A nanobody for a RelE/ParE-family toxin

One arginine sets the character of this site: a positive charge on a helix, surrounded by greasy side chains. The target is a type II toxin-antitoxin system toxin of the RelE/ParE family, from the Rhizobium/Agrobacterium group, and the binder is a nanobody. Every structure and every outcome described here comes from computation, not from an experiment.

Target sequence: MIVIIKPAARSDILRQVDYYGGIGLRDIGERFLVSVQSSIDVLTTAPLGGSPRYFADEELLGLRSWPVKSFEAFRIYYIPQDDRLIVVRVLHGRRDVEGIFDEDPDADH

Starting binder sequence: QVQLQESGGGLVQAGGSLRLSCAVSGISPGFSNNYWYRQAPGKQRELVAIIKILGSIKYADSAKGRFTISRDNTKNTVYLQMDNLKPEDTAVYYCNADFLFRDYWGQGTQVTVSS

Modelled complex:
């Protein structure tokens, strides 16, 4: 499958790597990056393995989540579509998920 | 964004040494898998050496024992030390970074080994 990392997901990953670097844990940042990439590789071979997620936004149809190996407080939110694996976000826990994925319809609130 | 630029190529006599440098901007090189490739005239581009994010290193058979890949994250640079050079090492040498499922390439540096 072709992996497409959307800009917001790319920012999510880089923000976390920068966070670890900024608190003196560069080695953990390196491991986080490797774990994200290897978890995405697993999804390219088993794209329906993740847990289905359902939100009002029709652009999120088919959204699934998958834990980042060894960093399982983080989840990869993705859509498998034809020969593409579209990585939408990489987010810590459940705290911000409904607010984040409803941003487009509710951006004006 | 991520950009790579090679330097350190040139003309050297057989048995000599060269150190290639790959300046990396846009990310620290320690957050990518870094590669050296080479392409001689009329031949396919071939892998020379790899250094992965977590530091594991691999060499092509043609490079083993003569070439050393390394990286210095404080200088944002990936190196290829080439020793005991042979005329068959004559090629354009390219550095590559693999980061978040994208490949980034430099423009290459010419290495010419004369007998």
């Amino acid at each position: 499958m072709i992996v497409i990392i959307k800009p917001a997901a790319r920012s999510d990953i880089l923000r976390q790597v920068d966070y670890y670097g900024g608190i003196g844990l560069r080695d953990i940042g390196e491991r986080f990056l490797v774990s994200v990439q290897s978890s995405i590789d697993v999804l390219t071979t088993a794209p329906l393995g993740g847990s289905p997620r359902y939100f009002a936004d029709e652009e999120l149809l088919g959204l699934r989540s998958w834990p980042v190996k060894s960093f399982e407080a983080f989840r990869i939110y993705y859509i498998p579509q034809d020969d593409r694996l579209i990585v939408v976000r990489v987010l810590h826990g459940r705290r911000d998920v409904e607010g984040i994925f409803d941003e487009d319809p509710d951006a004006d609130h | 964004q991520v950009q790579l630029q090679e330097s350190g190529g040139g003309l050297v006599q057989a048995g000599g040494s060269l150190r290639l440098s790959c300046a990396v901007s846009g990310i620290s090189p320690g957050f990518s898998n870094n590669y050296w490739y080479r392409q001689a005239p009329g031949k396919q581009r071939e892998l020379v050496a790899i250094i992965k994010i977590l530091g594991s290193i691999k060499y092509a058979d043609s490079a083993k024992g003569r070439f050393t890949i390394s990286r210095d994250n404080t200088k944002n640079t990936v190196y290829l030390q080439m020793d005991n050079l042979k005329p068959e090492d004559t090629a354009v040498y390219y550095c590559n970074a693999d980061f978040l499922f994208r490949d980034y390439w430099g423009q290459g540096t010419q290495v010419t080994v004369s007998s």

The arginine is the target's Arg10. Around it lie the target's Ile13, Leu14, Val17, Leu33, Val34 and Ile40 on helices and Val3 and Ile5 on strands, with Glu30, Gln37 and Asp41 adding polar spots. In the starting model, the binder's CDR3 covers Arg10 and the strands with Phe99, Leu100 and Phe101, while Phe31 in CDR1 and Ile53 and Leu54 in CDR2 lie along the helix bearing Glu30, Leu33 and Val34. Each trial edits the running best, at first this starting binder, and only a better design replaces it.

1. My supervisor asks me to check this one: is the S28I/I53E/L54I version a better binder than the running best?
Result: No, it is predicted to be a much poorer binder, and the running best stays. Before the edits, Ser28 hydrogen-bonds to the target's Arg26, Ile53 sits against Glu30, Leu33 and Val34, and Leu54 touches Glu30 and Val34. Afterwards the model cannot place the binder with confidence. A likely factor is Glu53, which brings a negative charge to a greasy patch beside the target's own Glu30, though the three edits are not separated here.

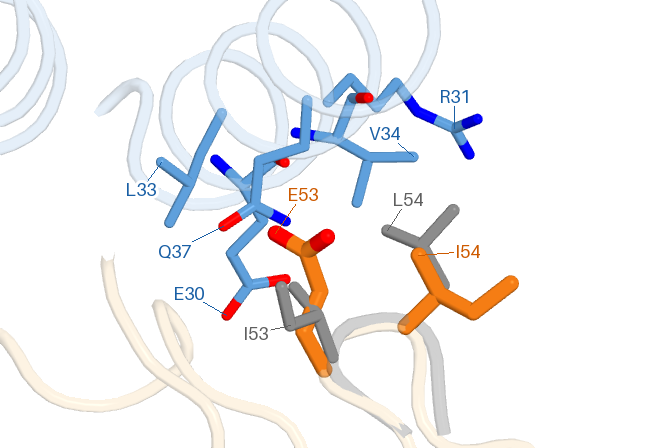
Close-up of I53E and L54I, old side chains gray, new ones orange and the target's Glu30, Arg31, Leu33, Val34 and Gln37 blue, with the variant laid onto the earlier pose. The close-ups each come from a single predicted structure, whose polar contacts are dashed; the discussion ignores those that don't recur across predictions.

2. Is F31I/F101W/R102I expected to increase the affinity of the binder for the target?
Result: No; a decrease is expected, and the running best stays. Phe31 touches the target's Val17, Arg26, Glu30 and Leu33, whereas Ile31 keeps only a faint contact with Leu33. Trp101 holds all of Phe101's neighbors, and Ile102 now rests on Arg10, where Arg102 had set like charge against like. Leu100, though unedited, loses Ile5 and Gln37. The smaller, non-aromatic Ile31 may explain part of the loss, but the edits came together.

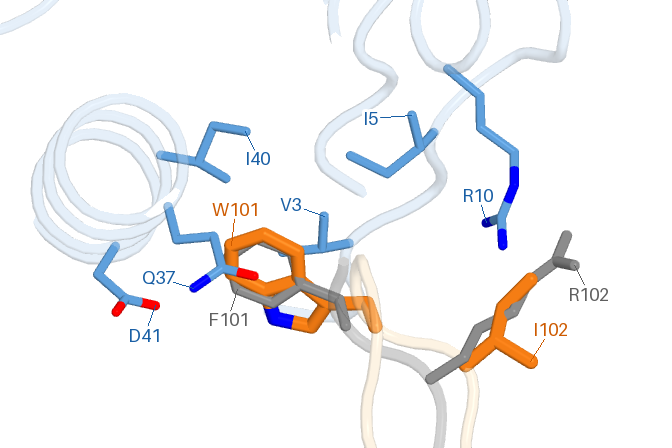
Close-up of F101W and R102I with the target's Val3, Ile5, Arg10, Gln37, Ile40 and Asp41.

3. What happens to binding of the target when the binder carries F31L/L54I?
Result: Binding probably deteriorates, and the running best is unchanged. Leu31 keeps Glu30 and Leu33 and gains a backbone hydrogen bond to Gln37, but gives up Val17 and Arg26. Ile54 has no lasting contact where Leu54 had touched Glu30 and Val34. Nearby, Ser28 loses its bond to Arg26 and Ile53 loses Glu30 and Leu33. The CDR2 losses probably outweigh the gains, but which edit is to blame stays open at this point.

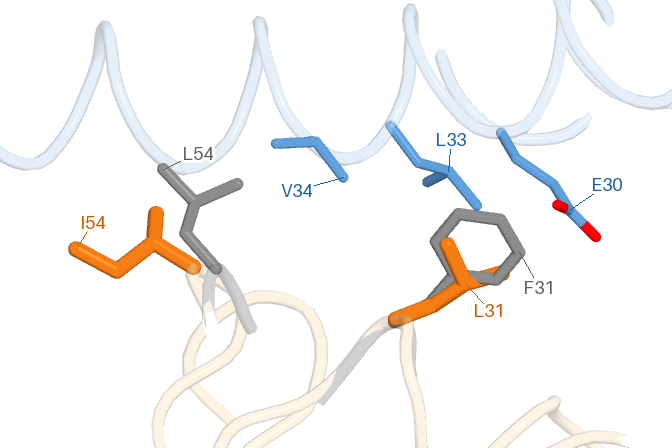
Close-up of F31L and L54I with the target's Glu30, Leu33 and Val34, the old binder laid onto the new pose.

4. Would G30S/F31S/Y104W give a better binder than the running best?
Result: No, the two are predicted to be on par, so the running best stays. The whole pose shifts. Ser31 touches Leu14 instead of Phe31's four neighbors, Ser30 loses Gly30's slight contacts with Arg26 and Glu30, and Trp104 drops Tyr104's hydrogen bond to Arg10. In exchange, Ile53 and Leu54 reach Val17 and Lys52 meets Glu30. These new contacts, including a pairing of opposite charges, may offset the losses.

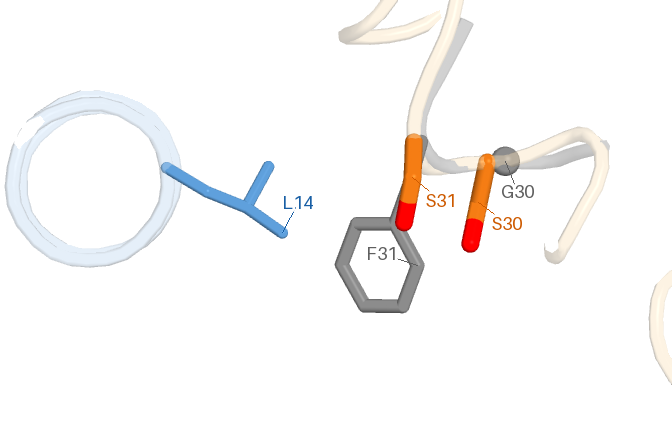
Close-up of F31S and G30S with the target's Leu14, the old binder laid onto the new pose.

5. Is an increase in affinity expected from L54F/F101K/R102L?
Result: No; a large decrease is expected, and the running best stays. Phe101 had been lodged among the target's Val3, Ile5, Gln37, Ile40 and Asp41, with Leu54 on Glu30 and Val34. The edited binder has no trustworthy pose, so its new contacts cannot be read. Lys101 could in principle pair with Asp41, but a charged chain probably suits Val3, Ile5 and Ile40 poorly. The trial cannot say how much each edit contributes.

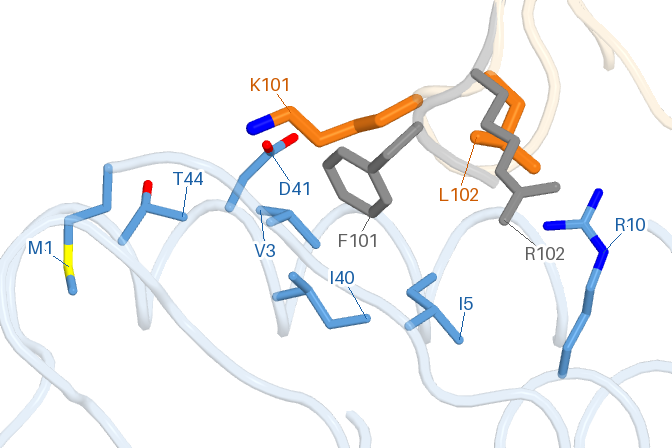
Close-up of F101K and R102L with the target's Met1, Val3, Ile5, Arg10, Ile40, Asp41 and Thr44, the variant laid onto the earlier pose.

6. What does S28A alone do to binding?
Result: Binding probably deteriorates, and the running best stays. Ser28, in CDR1, hydrogen-bonds to the target's Arg26; Ala28 makes no steady contact. The binder's Pro29 picks up a backbone hydrogen bond to Arg26, and Phe31 now touches the target's Gly29. With only one edit, the result points to position 28 itself: alanine has no polar group in its side chain to offer Arg26.

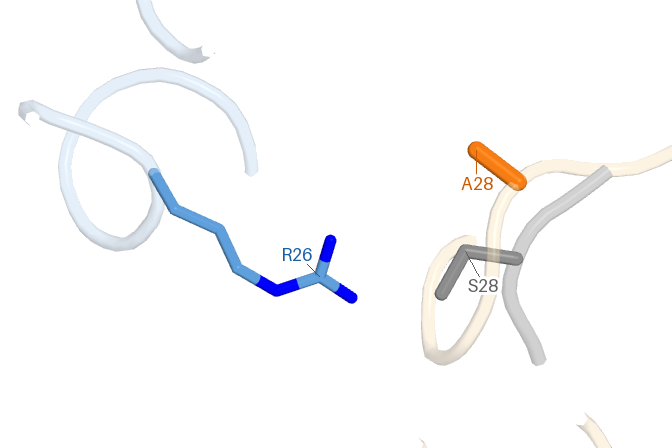
Close-up of S28A with the target's Arg26.

7. Another one to check: does L54Y/F99G/F101M beat the running best?
Result: No, it is predicted to be a far poorer binder, and the running best remains. Phe99 had covered Arg10, Leu14 and Leu33, Phe101 the strand residues and Ile40, and Leu54 Glu30 and Val34. The model finds no dependable placement for the variant. Glycine has no side chain with which to cover anything, which may well hurt at 99, but the three edits share the result.

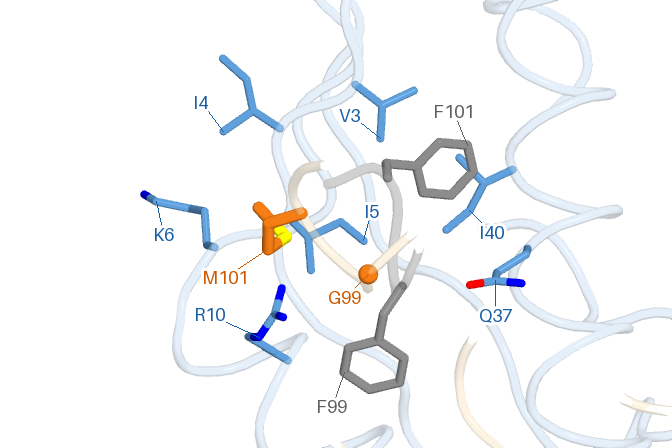
Close-up of F101M and F99G with the target's Val3, Ile4, Ile5, Lys6, Arg10, Gln37 and Ile40, the variant laid onto the earlier pose.

8. Is G30W expected to raise affinity?
Result: No; a large decrease is expected, and the running best stays. Gly30, in CDR1, lies close to the target's Arg26 and Glu30 with only glancing contact. With Trp30 the predicted pose is no longer reliable. Here a single edit is responsible, and bulk is the likely reason: tryptophan is the largest side chain, placed where there had been none.

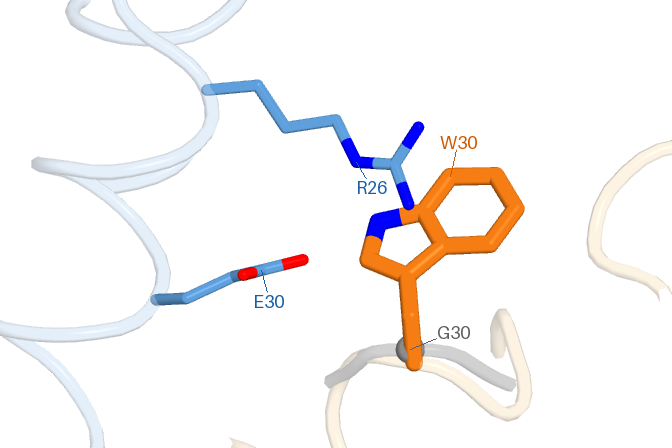
Close-up of G30W with the target's Arg26 and Glu30.

9. What becomes of binding when the binder carries F31L/F101A?
Result: Binding probably deteriorates sharply, and the running best stays. Phe31 had met Val17, Arg26, Glu30 and Leu33, and Phe101 had met Val3, Ile5, Gln37, Ile40 and Asp41. Both sets of contacts become uncertain in the variant. Alanine is too small to fill phenylalanine's place at 101, a probable cost, though this trial alone does not separate it from F31L.

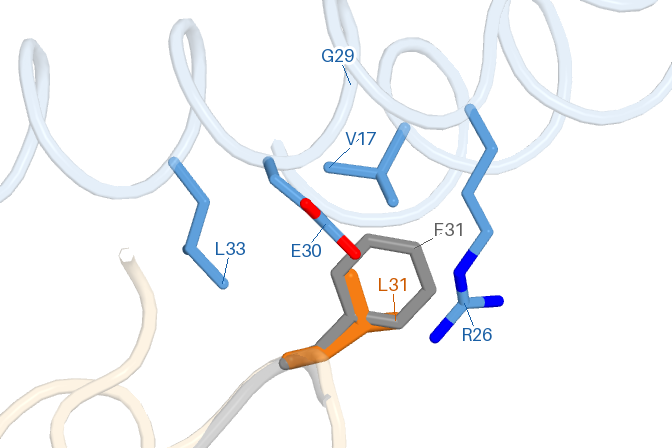
Close-up of F31L with the target's Val17, Arg26, Gly29, Glu30 and Leu33, the variant laid onto the earlier pose.

10. Could F99E/L100E be a better binder than the running best, given that Arg10 is positively charged?
Result: No, it is predicted to be much poorer, and the running best stays. Leu100 is central to CDR3, touching Ile5, Arg10, Ile13, Leu33 and Gln37 and making a backbone hydrogen bond to Gln37; Phe99 lies beside it on Arg10, Leu14 and Leu33. The edited pose is not credible enough to show any salt bridge. Two negative charges among so many greasy residues probably cost more than Arg10 can repay.

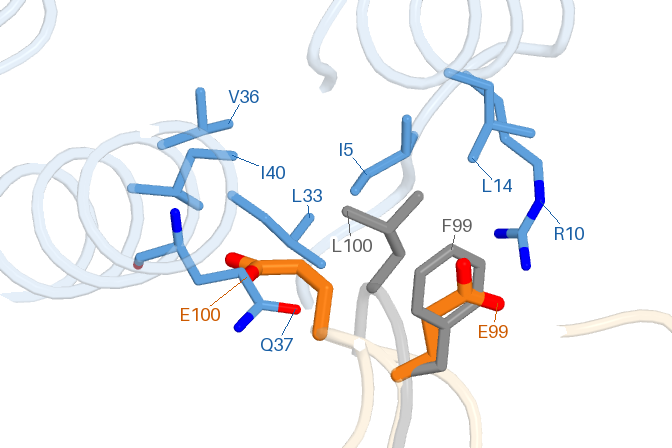
Close-up of L100E and F99E with the target's Ile5, Arg10, Leu14, Leu33, Val36, Gln37 and Ile40, the variant laid onto the earlier pose.

11. Is S28P/I53V/L54Y expected to increase affinity?
Result: No; a large decrease is expected, and the running best stays. The edits replace Ser28, bonded to Arg26, and the CDR2 pair Ile53 and Leu54, which lie on Glu30, Leu33 and Val34. The model offers no firm pose afterwards. Proline cannot supply serine's side-chain hydroxyl, a possible factor, but the contacts do not show which edit matters most.

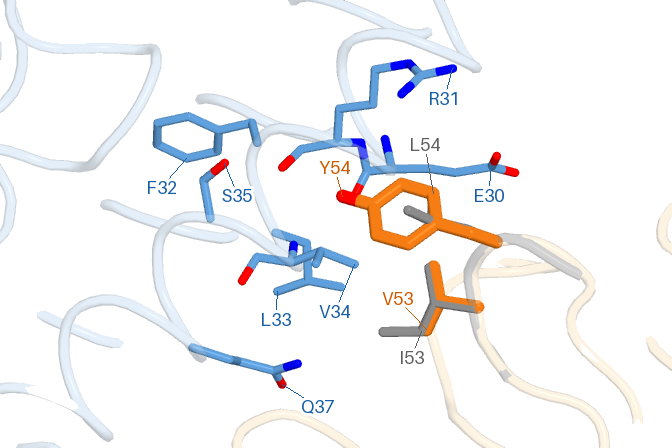
Close-up of L54Y and I53V with the target's Glu30, Arg31, Phe32, Leu33, Val34, Ser35 and Gln37, the variant laid onto the earlier pose.

12. What happens to binding with I53E by itself?
Result: Binding probably deteriorates greatly, and the running best stays. Ile53 fits against Glu30, Leu33 and Val34; with Glu53 the predicted arrangement becomes unreliable. This edit, also part of the first trial, is damaging on its own. The likely reason is charge: glutamate is poorly suited to Leu33 and Val34 and is repelled by the target's Glu30.

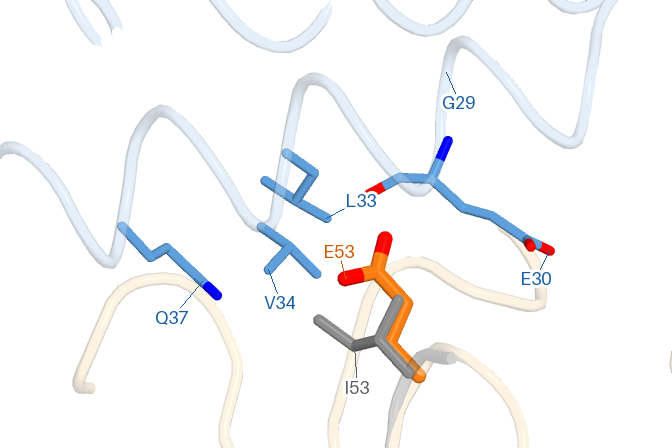
Close-up of I53E with the target's Gly29, Glu30, Leu33, Val34 and Gln37, the variant laid onto the earlier pose.

13. Is the G30A/L54I version the better binder?
Result: No, it is predicted to be much the poorer one, and the running best stays. Gly30 only grazes Arg26 and Glu30, while Leu54 rests on Glu30 and Val34. No confident placement survives the edits. Both changes are small, and the contacts do not explain so large a drop.

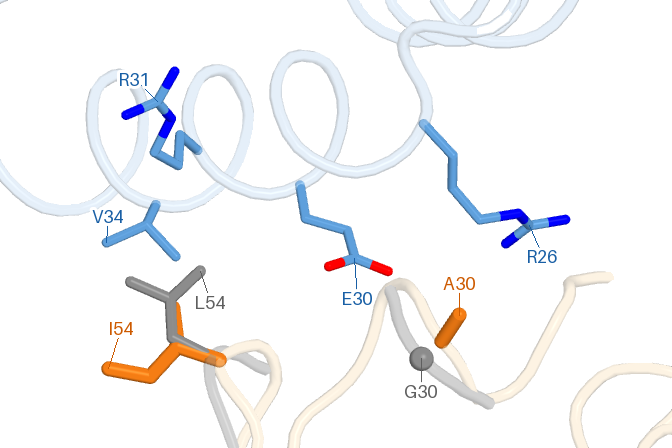
Close-up of L54I and G30A with the target's Arg26, Glu30, Arg31 and Val34.

14. Is F31L, made alone, expected to increase affinity?
Result: Yes, an increase is expected, and F31L joins the running best. Leu31 keeps Val17 and Leu33 but gives up Arg26 and Glu30. Ser28 loses its hydrogen bond to Arg26, and Phe99 no longer reaches Leu33. Contacts fall overall, so they do not explain the gain; perhaps leucine simply suits the greasy pair better. The earlier failures of F31L beside L54I and beside F101A now point to those partners as the costly edits.

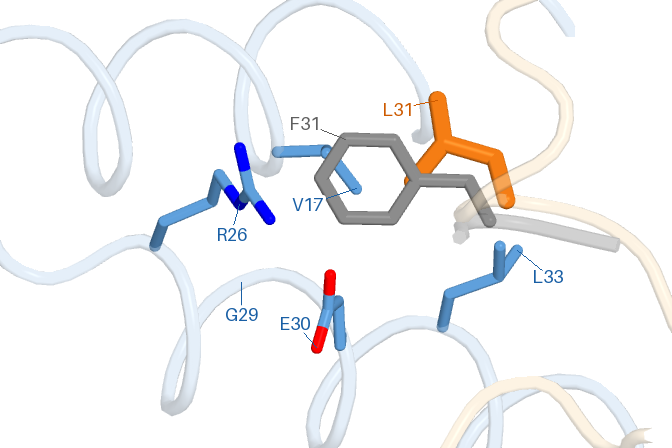
Close-up of F31L with the target's Val17, Arg26, Gly29, Glu30 and Leu33.

15. What does F99Y/F101N do to binding in this new running best?
Result: Binding probably deteriorates markedly, and the running best stays. Phe99 now touches only Leu14, while Phe101 still holds Val3, Ile5, Gln37, Ile40 and Asp41. The variant's pose cannot be trusted. Asparagine is polar and smaller than phenylalanine, so it probably fills the greasy pocket at 101 badly, though F99Y may share the blame.

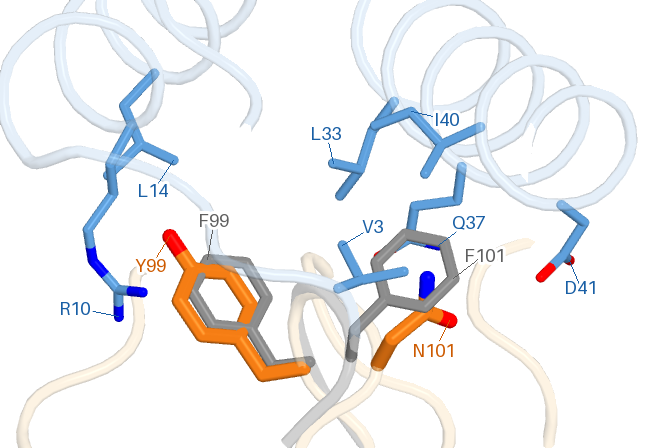
Close-up of F101N and F99Y with the target's Val3, Arg10, Leu14, Leu33, Gln37, Ile40 and Asp41, the variant laid onto the earlier pose.

16. Checking again: is N34T/F99Q a better binder than the running best?
Result: Yes, it is predicted to be the better binder, and both edits are carried forward. Position 34, in CDR1, has no steady target contact before or after. Gln99 gives up Leu14 and makes a backbone hydrogen bond to Arg10; Leu100 gains one too, and Arg102 now lies against Arg10. A polar residue may sit more comfortably than phenylalanine beside that charge, but N34T is not tested apart.

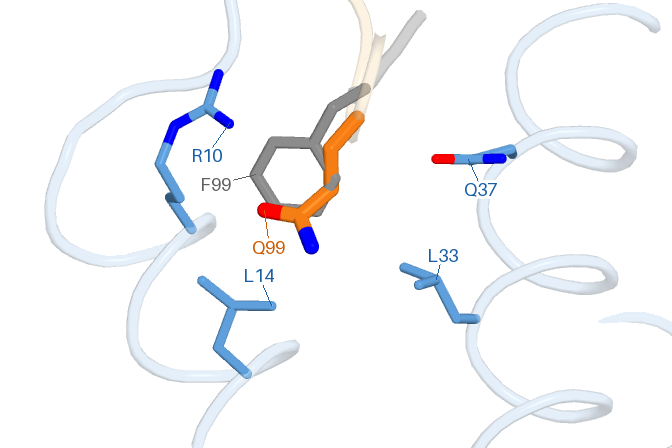
Close-up of F99Q with the target's Arg10, Leu14, Leu33 and Gln37.

17. Is S28R/D98K/R102V expected to increase affinity further?
Result: Yes, an increase is expected, and all three edits enter the running best. Ser28 had barely met Arg26; Arg28 forms a salt bridge with the target's Asp18. Lys98, like Asp98, has no steady contact. Val102 only brushes Arg10, ending the clash of like charges, while Gln99 and Tyr104 gain hydrogen bonds to Arg10 and Leu100 loses its own. Better-matched charges probably help, but the edits' shares are unknown.

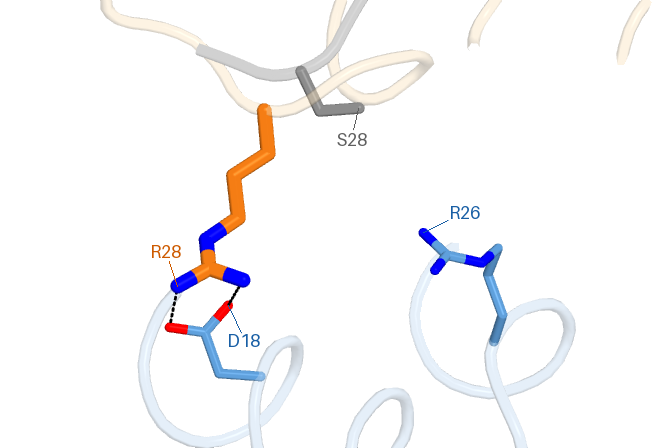
Close-up of S28R with the target's Asp18 and Arg26.

The overall best is therefore the binder carrying S28R, F31L, N34T, D98K, F99Q and R102V, predicted to be far better than the start.

Final binder sequence: QVQLQESGGGLVQAGGSLRLSCAVSGIRPGLSNTYWYRQAPGKQRELVAIIKILGSIKYADSAKGRFTISRDNTKNTVYLQMDNLKPEDTAVYYCNAKQLFVDYWGQGTQVTVSS

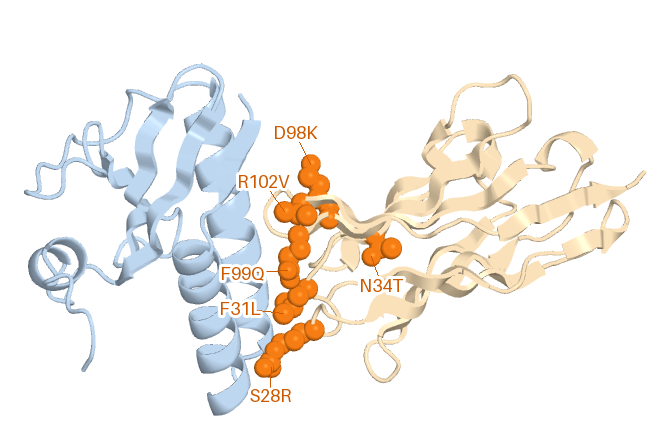
The whole final complex, target pale blue and binder pale orange, with the side chains that differ from the start as orange spheres.

What does this target want from a binder? The predictions favor greasy side chains at the core: Leu100 among Ile5, Ile13, Leu14 and Leu33, Phe101 against Val3, Ile5 and Ile40, and Ile53 and Leu54 along Leu33 and Val34. Glutamate at 53 is clearly unfavorable, and no replacement at 54 or 101 appears in a winning design; L54I and F101A look costly because F31L succeeds without them. At 31, leucine is favored over phenylalanine. Around Arg10, the predictions favor polar partners such as Gln99 and Tyr104 and no opposing arginine at 102, though those edits came in groups. At 28, alanine is worse than serine, while arginine, which reaches Asp18, appears in the best design. Gly30 is best left small, since tryptophan there is strongly disfavored. The advice, then, is to keep the greasy core intact, match charges at its edges, and avoid placing negative charge beside Glu30 or bulk at position 30.